# Side-chain substitutions in a nanobody directed at a head-tail adaptor

The starting design is a nanobody that sits against the strands and loops of its target, a head-tail adaptor, using all three complementarity-determining regions (CDRs) and part of its framework. All structures and outcomes below come from a structural model and, though plausible, have not been verified by experiment.

Target sequence: MSTFTILKYDKTGKRNSLGQIIHDFQESSTFDGWIDFLGGEESNAQNAITADSTHIIITFETSLEISISDRVRFKDRDYEVTYVDNPMELDDHLEIFLKAVG

Starting design: EVQLVESGGGVVQPGRSLRLSCAASGFTLSNYFMHWVRQAPGKGLEWIGNIFLGGMTIYNPSLKSLVTISRDDSTNTLYLQMNSLRAEDTAIYYCARTNHNYDDSSGSYKTKYSWGKGTLVTVSS

Co-folded model of the target and the binder:
């Protein structure tokens, strides 16, 4: 079980040279779960069509406020959230689909 | 076509063990997230657990000590081992496949599930 950090796009305390407030992804909260690859290294090219999502997280924190506008940081890497699923709408766990940020 | 056929249900005495099977056809099990789910009489669905593509398993915390999910890639079959069965384990047991596909029209991924028809387990003296 690992701990993940949610990054939310929000105002910073900084302005650019035109006086505009700079927005960026900032650490918000954390959650616990398990992460794995969506496509194995041995997956064929047809399975790679799903590879825009590269990873999945499973978490029991079903009240987690996370959406496709957010990012997740884990082991100094950032991931875009591509989908958040409540499997079968059972409210017993969430599946968070991720794409690695290049 | 994608098919999931659960089997191995029946009437068993309390305290016994039972192994359920989910025979998959039309796809390779190890390319998909697979779930076991059950529904007791008069109750909603209860998630039992899942198995990742790489074989890692995650279980409902309330069931973790009682169940084991495994996969046999050579027979394309998913298993649910249940131990120390109790009357409250009486339910219809389903396997389900996660479908996670990119939807070009929305520009995002979507998730749907393929379901088996279920197998009934009755725990009764």
């Amino acid at each position: 079980m690992s701990t993940f950090t949610i990054l939310k796009y929000d105002k910073t305390g900084k302005r650019n040279s035109l006086g505009q407030i700079i927005h960026d992804f900032q650490e918000s909260s954390t959650f616990d779960g398990w992460i794995d690859f969506l496509g194995g290294e041995e997956s064929n090219a047809q399975n790679a069509i799903t590879a825009d999502s590269t990873h999945i997280i499973i978490t029991f924190e079903t009240s987690l406020e996370i959406s496709i506008s957010d990012r997740v940081r884990f082991k100094d890497r950032d991931y875009e959230v591509t989908y958040v699923d409540n499997p079968m709408e059972l409210d017993d766990h969430l599946e968070i689909f991720l794409k690695a940020v290049g | 076509e994608v098919q999931l056929v659960e089997s191995g249900g029946g009437v068993v005495q309390p305290g016994r063990s039972l192994r359920l099977s989910c025979a998959a056809s039309g796809f390779t099990l190890s390319n998909y997230f697979m779930h076991w789910v059950r529904q007791a009489p008069g109750k909603g669905l209860e998630w039992i657990g899942n198995i990742f593509l790489g074989g890692m398993t995650i279980y409902n915390p309330s069931l973790k000590s009682l169940v084991t999910i495994s996969r046999d890639d050579s027979t394309n079959t998913l298993y649910l081992q249940m131990n120390s069965l109790r009357a409250e384990d009486t339910a219809i047991y389903y396997c389900a496949r996660t479908n996670h596909n990119y939807d070009d029209s929305s520009g995002s991924y979507k998730t749907k599930y393929s379901w088996g028809k279920g197998t009934l387990v009755t725990v009764s003296s």

Numbering is sequential along each chain and follows no antibody scheme. CDR2 lies over target Trp34, Asp36, Ile58 and Phe60, while CDR1 meets target Leu38 and Ile56. CDR3 reaches target Asp52, Tyr83, Asp85 and Phe97, and binder His35, Val37, Tyr113 and Trp115 gather around target Met88. Each mutant is made from, and compared with, the running best, initially this design.

## 1. H35Q and Y59R

Together, H35Q and Y59R are predicted to be harmless, and the running best is unchanged. In CDR1, His35 rests against target Met88, whereas glutamine only grazes Met88 and Glu95. Position 59 in CDR2 stays at the fringe of target Phe60 with either side chain, so little appears to depend on it.

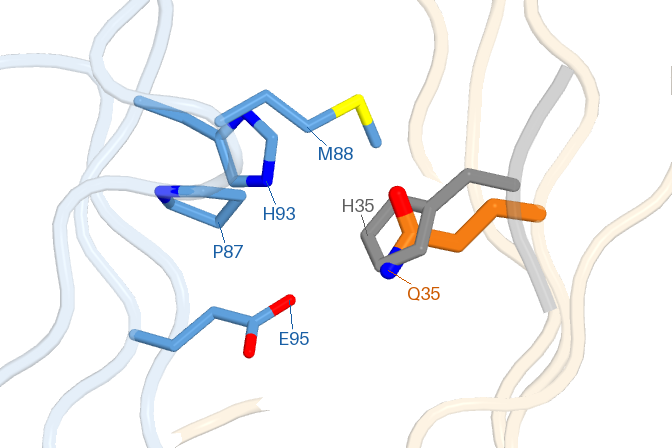
H35Q near target Met88 and Glu95, with the old side chain in gray, the new one in orange and target residues in blue. Dashes in these pictures mark polar contacts in a single prediction; some don't hold up in repeat predictions, and the text doesn't count them.

## 2. Y113F

With Y113F, predicted affinity decreases, and tyrosine is retained. This CDR3 residue lies against target Pro87 and Met88. The substitution removes only a hydroxyl, but the mutant cannot be placed reliably on the target, so its contacts offer no explanation.

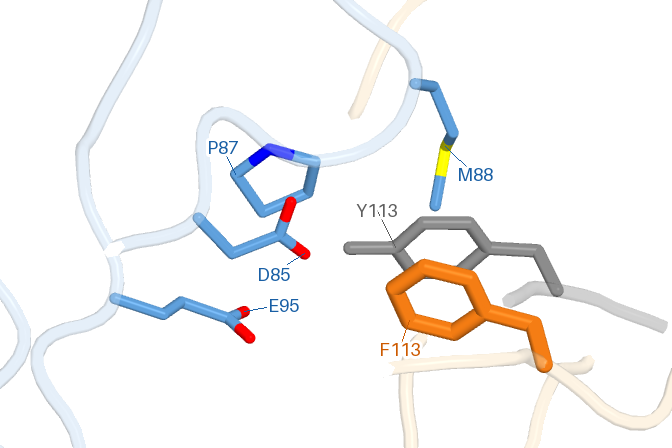
Y113F beside target Pro87 and Met88.

## 3. Y59R and T111D

The combination of Y59R and T111D is predicted to be harmful and is dropped. Binder Tyr59 skims target Phe60, and Thr111 in CDR3 sits against target Asp85; the mutant has no dependable modelled arrangement. Repulsion between the two aspartates is a plausible cause, especially as Y59R was tolerated in the first mutant, but neither substitution is tested alone.

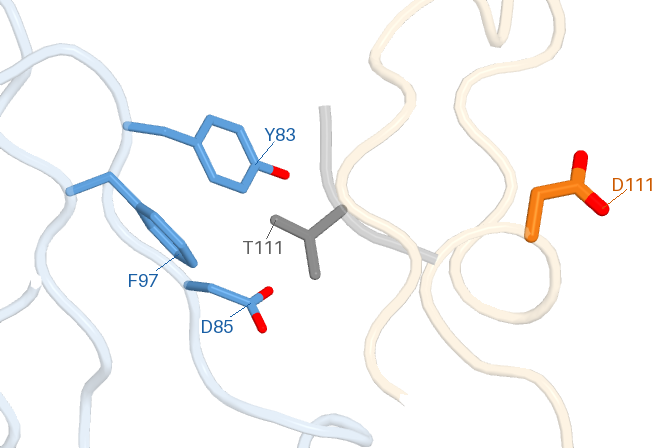
T111D, overlaid on the earlier design's pose, near target Tyr83, Asp85 and Phe97.

## 4. M56Q

M56Q leaves predicted affinity about the same and is not carried forward. The CDR2 methionine leans on target Trp34, which the more polar glutamine scarcely reaches. New contacts elsewhere, including binder Thr98 with target Phe97 and binder His100 with target Leu38, may offset the loss.

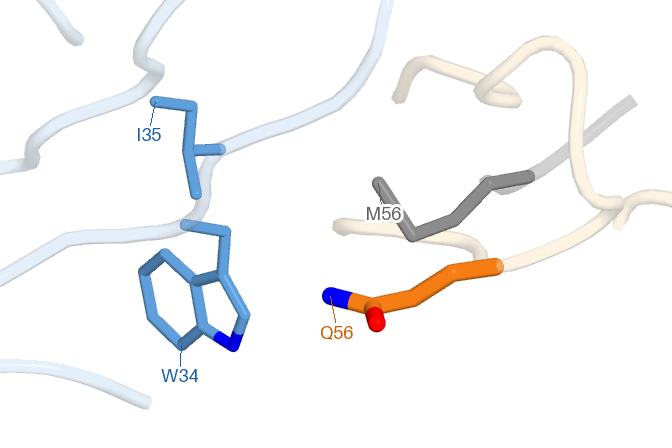
M56Q next to target Trp34 and Ile35.

## 5. F52Y

Predicted affinity increases greatly with F52Y, and this mutant becomes the running best. Phe52 in CDR2 contacts target Asp36 and Ile58. Tyrosine instead lies against target Ile56, Ile58 and Glu95 and donates a hydrogen bond to the glutamate. It seems to suit a mixed surface, offering a ring to the isoleucines and a hydroxyl to the carboxylate. Hydrogen bonds also appear between binder Tyr32 and the backbone of target Gln46, and between binder Asn50 and target His93.

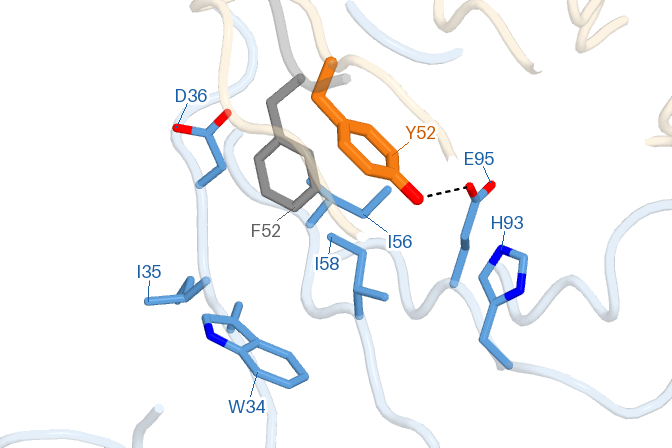
F52Y among target Asp36, Ile56, Ile58 and Glu95.

## 6. N50R

N50R is predicted to be very harmful, so asparagine stays. In CDR2, Asn50 hydrogen-bonds to target His93 and Glu95, while arginine makes only glancing contact with target Asp36, Ile58 and Glu95. Binder Tyr52 also loses its hold on Glu95. Although its charge complements the nearby acids, arginine is probably too long for this site.

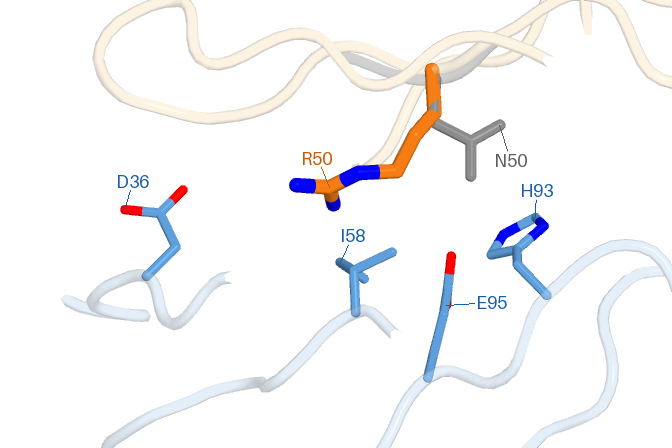
N50R near target Asp36, His93 and Glu95.

## 7. M56V and A96L

When M56V is paired with A96L, predicted affinity decreases, and neither is kept. The shorter valine retains contact with target Asp36 but loses Trp34. In CDR3, leucine meets target Met88 more fully than alanine does, yet binder His35 loses that same partner, and the bond from binder Asn50 to target Glu95 disappears. Either substitution could be responsible.

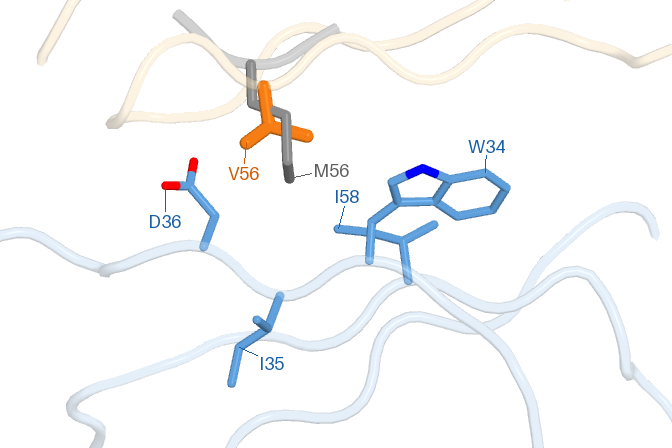
M56V beside target Trp34 and Asp36.

## 8. G54S and Y109W

G54S and Y109W are jointly predicted to be helpful, and both enter the running best. Serine gives CDR2 a hydrogen bond to target Asp36, which glycine hardly contacts. In CDR3, tryptophan preserves the tyrosine's contacts with target Ile49, Asp52 and Tyr83, including a hydrogen bond to Asp52, and its larger ring also covers Ala48. These gains apparently outweigh the loss of the bond between binder Asn50 and target Glu95, although their separate shares are unknown.

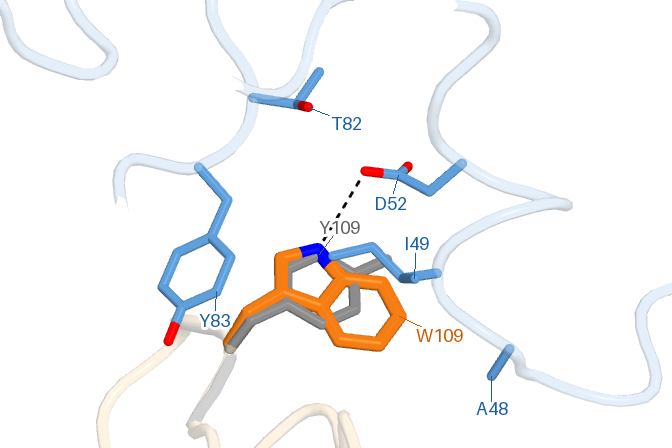
Y109W with target Ala48, Ile49, Asp52 and Tyr83.

## 9. N31H and T111H

Introducing N31H and T111H has little effect on predicted affinity, and the running best stands. Position 31 in CDR1 trades marginal contact with target Gln46 and Asn47 for marginal contact with Ser43. Binder Thr111 hydrogen-bonds to target Tyr83 and Asp85, whereas histidine finds no lasting partner. A new backbone hydrogen bond from binder Leu53 to target Asp36 may compensate, but the contacts do not fully explain the tolerance.

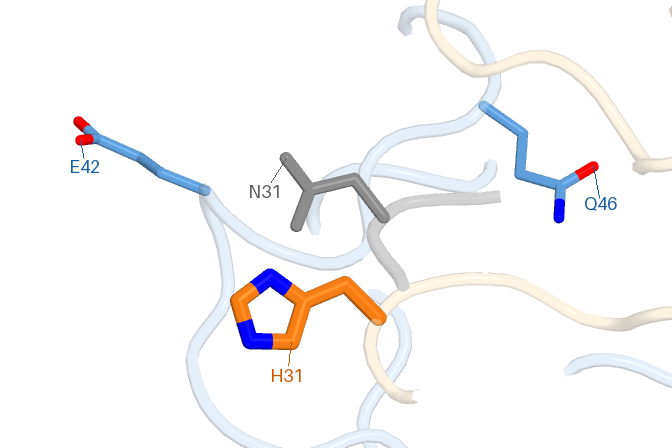
N31H near target Glu42 and Gln46.

## 10. Y113F

In the present background, Y113F is predicted to be harmless, though it is not adopted. Tyr113 now hydrogen-bonds to the backbone of target Met88 as well as resting against that residue. Phenylalanine gives up the bond but covers both Pro87 and Met88. The contrast with the second mutant suggests that the hydroxyl matters less once the interface has more support elsewhere.

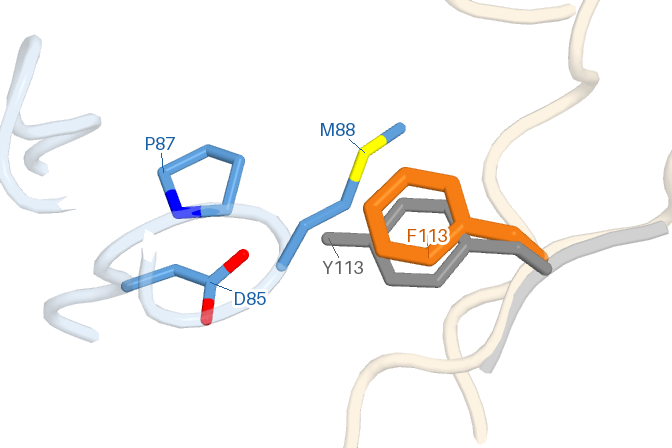
Y113F alongside target Asp85, Pro87 and Met88.

## 11. Y113L

Y113L decreases predicted affinity and is set aside. Leucine still touches target Met88 but cannot bond to its backbone, and a new hydrogen bond between binder His100 and target Asp85 does not make up the difference. Since phenylalanine also lacks the hydroxyl, the missing aromatic ring is the likelier cause.

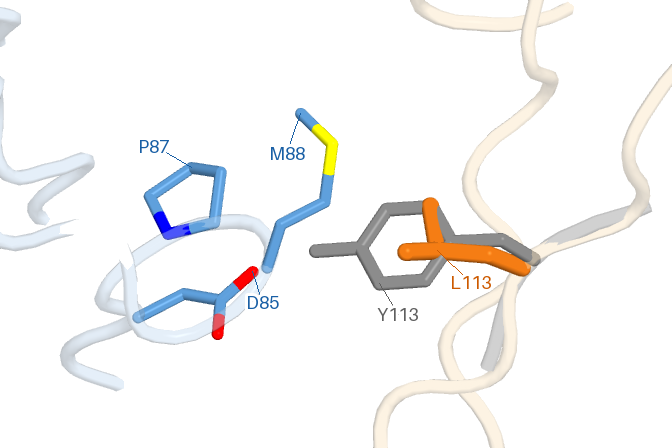
Y113L near target Pro87 and Met88.

## 12. T111Q and Y113W

Predicted affinity decreases sharply with T111Q and Y113W, and both are discarded. Glutamine maintains the threonine's hydrogen bond to target Asp85 but loses those to Tyr83. Tryptophan lies on target Pro87 and Met88 without the tyrosine's backbone bond, and binder His35 loses contact with Met88. The bulkier ring may crowd this region, although its effect cannot be separated from the glutamine's.

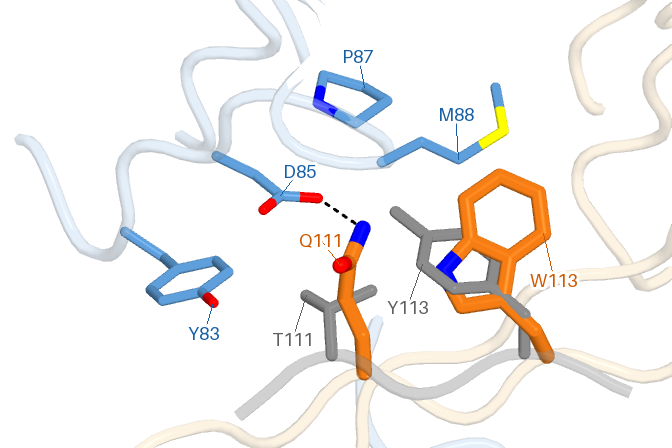
T111Q and Y113W facing target Tyr83, Asp85, Pro87 and Met88.

## 13. Y32L and I58W

The mutant carrying Y32L and I58W shows a large decrease in predicted affinity and is not retained. In CDR1, leucine makes closer contact with target Asn47 than tyrosine does. Binder Ile58 in CDR2 spans target Trp34, Ile58 and Phe60, but tryptophan loses Phe60. A poorer fit to this hydrophobic patch is one possible reason, and removal of the CDR1 tyrosine is another.

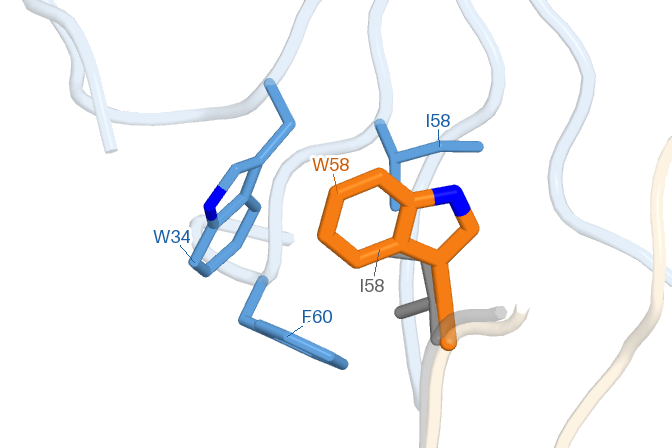
Binder I58W with target Trp34, Ile58 and Phe60.

## 14. Y52K

Y52K is predicted to be strongly harmful, and tyrosine remains. The mutant's position on the target is too uncertain for contacts to be assigned. Lysine could in principle pair with target Glu95, but it lacks the ring that tyrosine lays against target Ile56 and Ile58, which suggests that charge alone is insufficient.

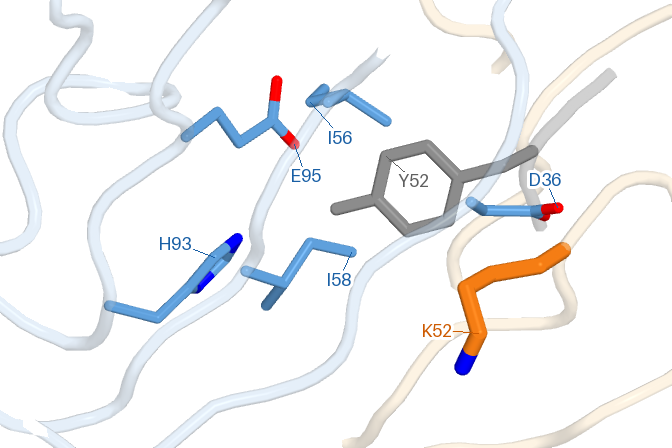
Y52K near target Ile56, Ile58 and Glu95.

## 15. W109M

With W109M, predicted affinity decreases, so tryptophan is kept. Methionine still reaches target Ala48, Ile49 and Tyr83 but loses both the packing and the hydrogen bond at Asp52. This position appears to favor an aromatic side chain with a hydrogen-bond donor, which tyrosine and tryptophan both provide.

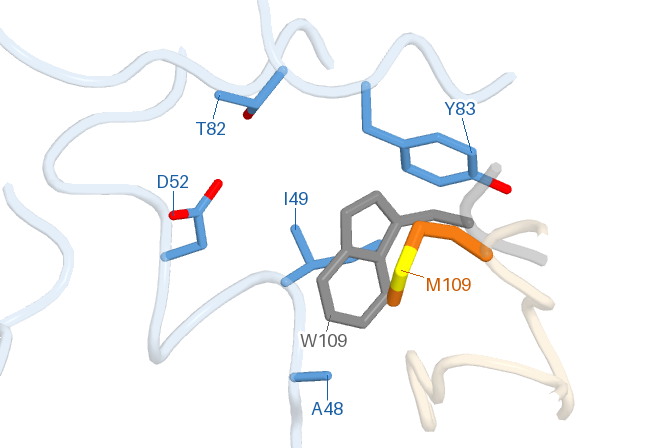
W109M among target Ala48, Ile49, Asp52 and Tyr83.

## 16. Y113Q

Y113Q is predicted to be harmful and goes no further. Glutamine stays against target Met88 without the tyrosine's backbone bond, while binder His100 gains hydrogen bonds to target Ala48 and Asp85. As with leucine, contact alone seems not to replace a flat ring.

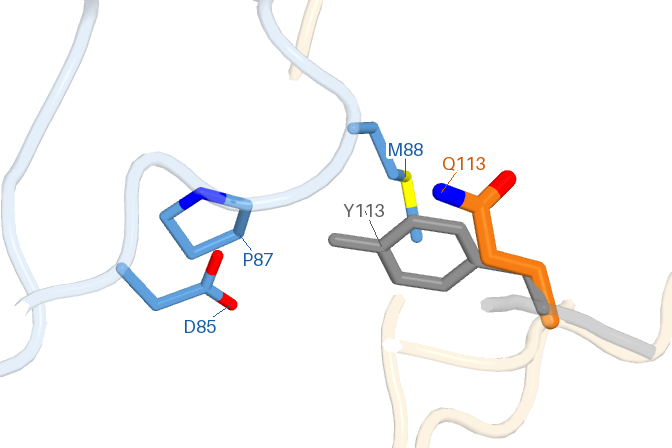
Y113Q beside target Asp85, Pro87 and Met88.

## 17. T98P

T98P increases predicted affinity and joins the running best. Neither threonine nor proline at this CDR3 position has persistent contact with the target. Binder His35 gains contact with target Pro87, while binder His100 and Thr111 lose packing against target Tyr83 and Asp85, respectively. These shifts do not explain the result; proline may act indirectly by restricting the loop's conformation.

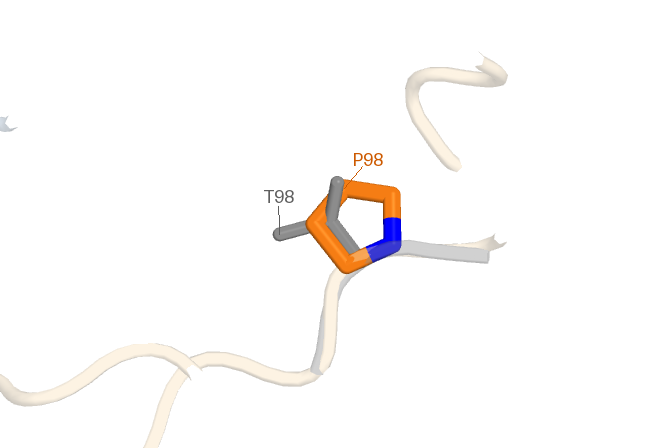
T98P, with no target residue close enough to be drawn.

## The final design and the target's preferences

The best design overall combines F52Y, G54S, T98P and Y109W, and its predicted affinity is far above that of the starting design.

Final design: EVQLVESGGGVVQPGRSLRLSCAASGFTLSNYFMHWVRQAPGKGLEWIGNIYLSGMTIYNPSLKSLVTISRDDSTNTLYLQMNSLRAEDTAIYYCARPNHNYDDSSGSWKTKYSWGKGTLVTVSS

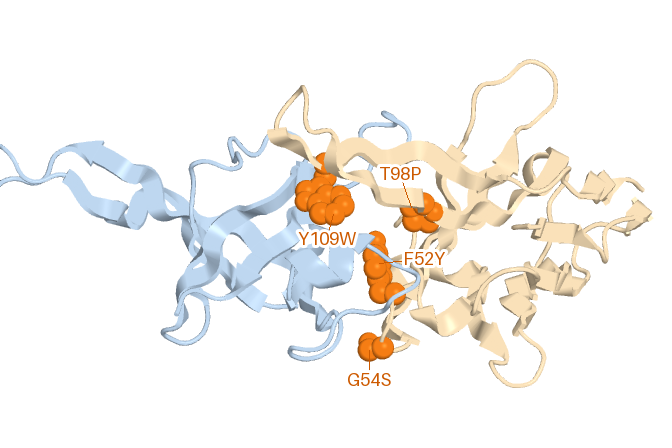
The final complex, with the target in pale blue, the binder in pale orange and side chains that differ from the start as orange spheres.

The predictions favor aromatic side chains that cover hydrophobic surface while donating a hydrogen bond to a neighboring acid. Binder Tyr52 does this at target Ile56, Ile58 and Glu95, and binder Trp109 at target Ile49, Tyr83 and Asp52. Small polar residues accompany them, with binder Asn50 bonding to target His93 and binder Ser54 to target Asp36. Around target Met88, the preference is for a six-membered aromatic ring at binder position 113, tyrosine being more dependable than phenylalanine. Proline is favored at binder position 98, away from direct contact.

The predictions argue against long cationic side chains at binder positions 50 and 52, despite the nearby acids, and against removing the rings at 109 and 113. Tryptophan at 58 or 113, and aspartate or glutamine at 111, also merit caution, although that evidence comes only from paired substitutions.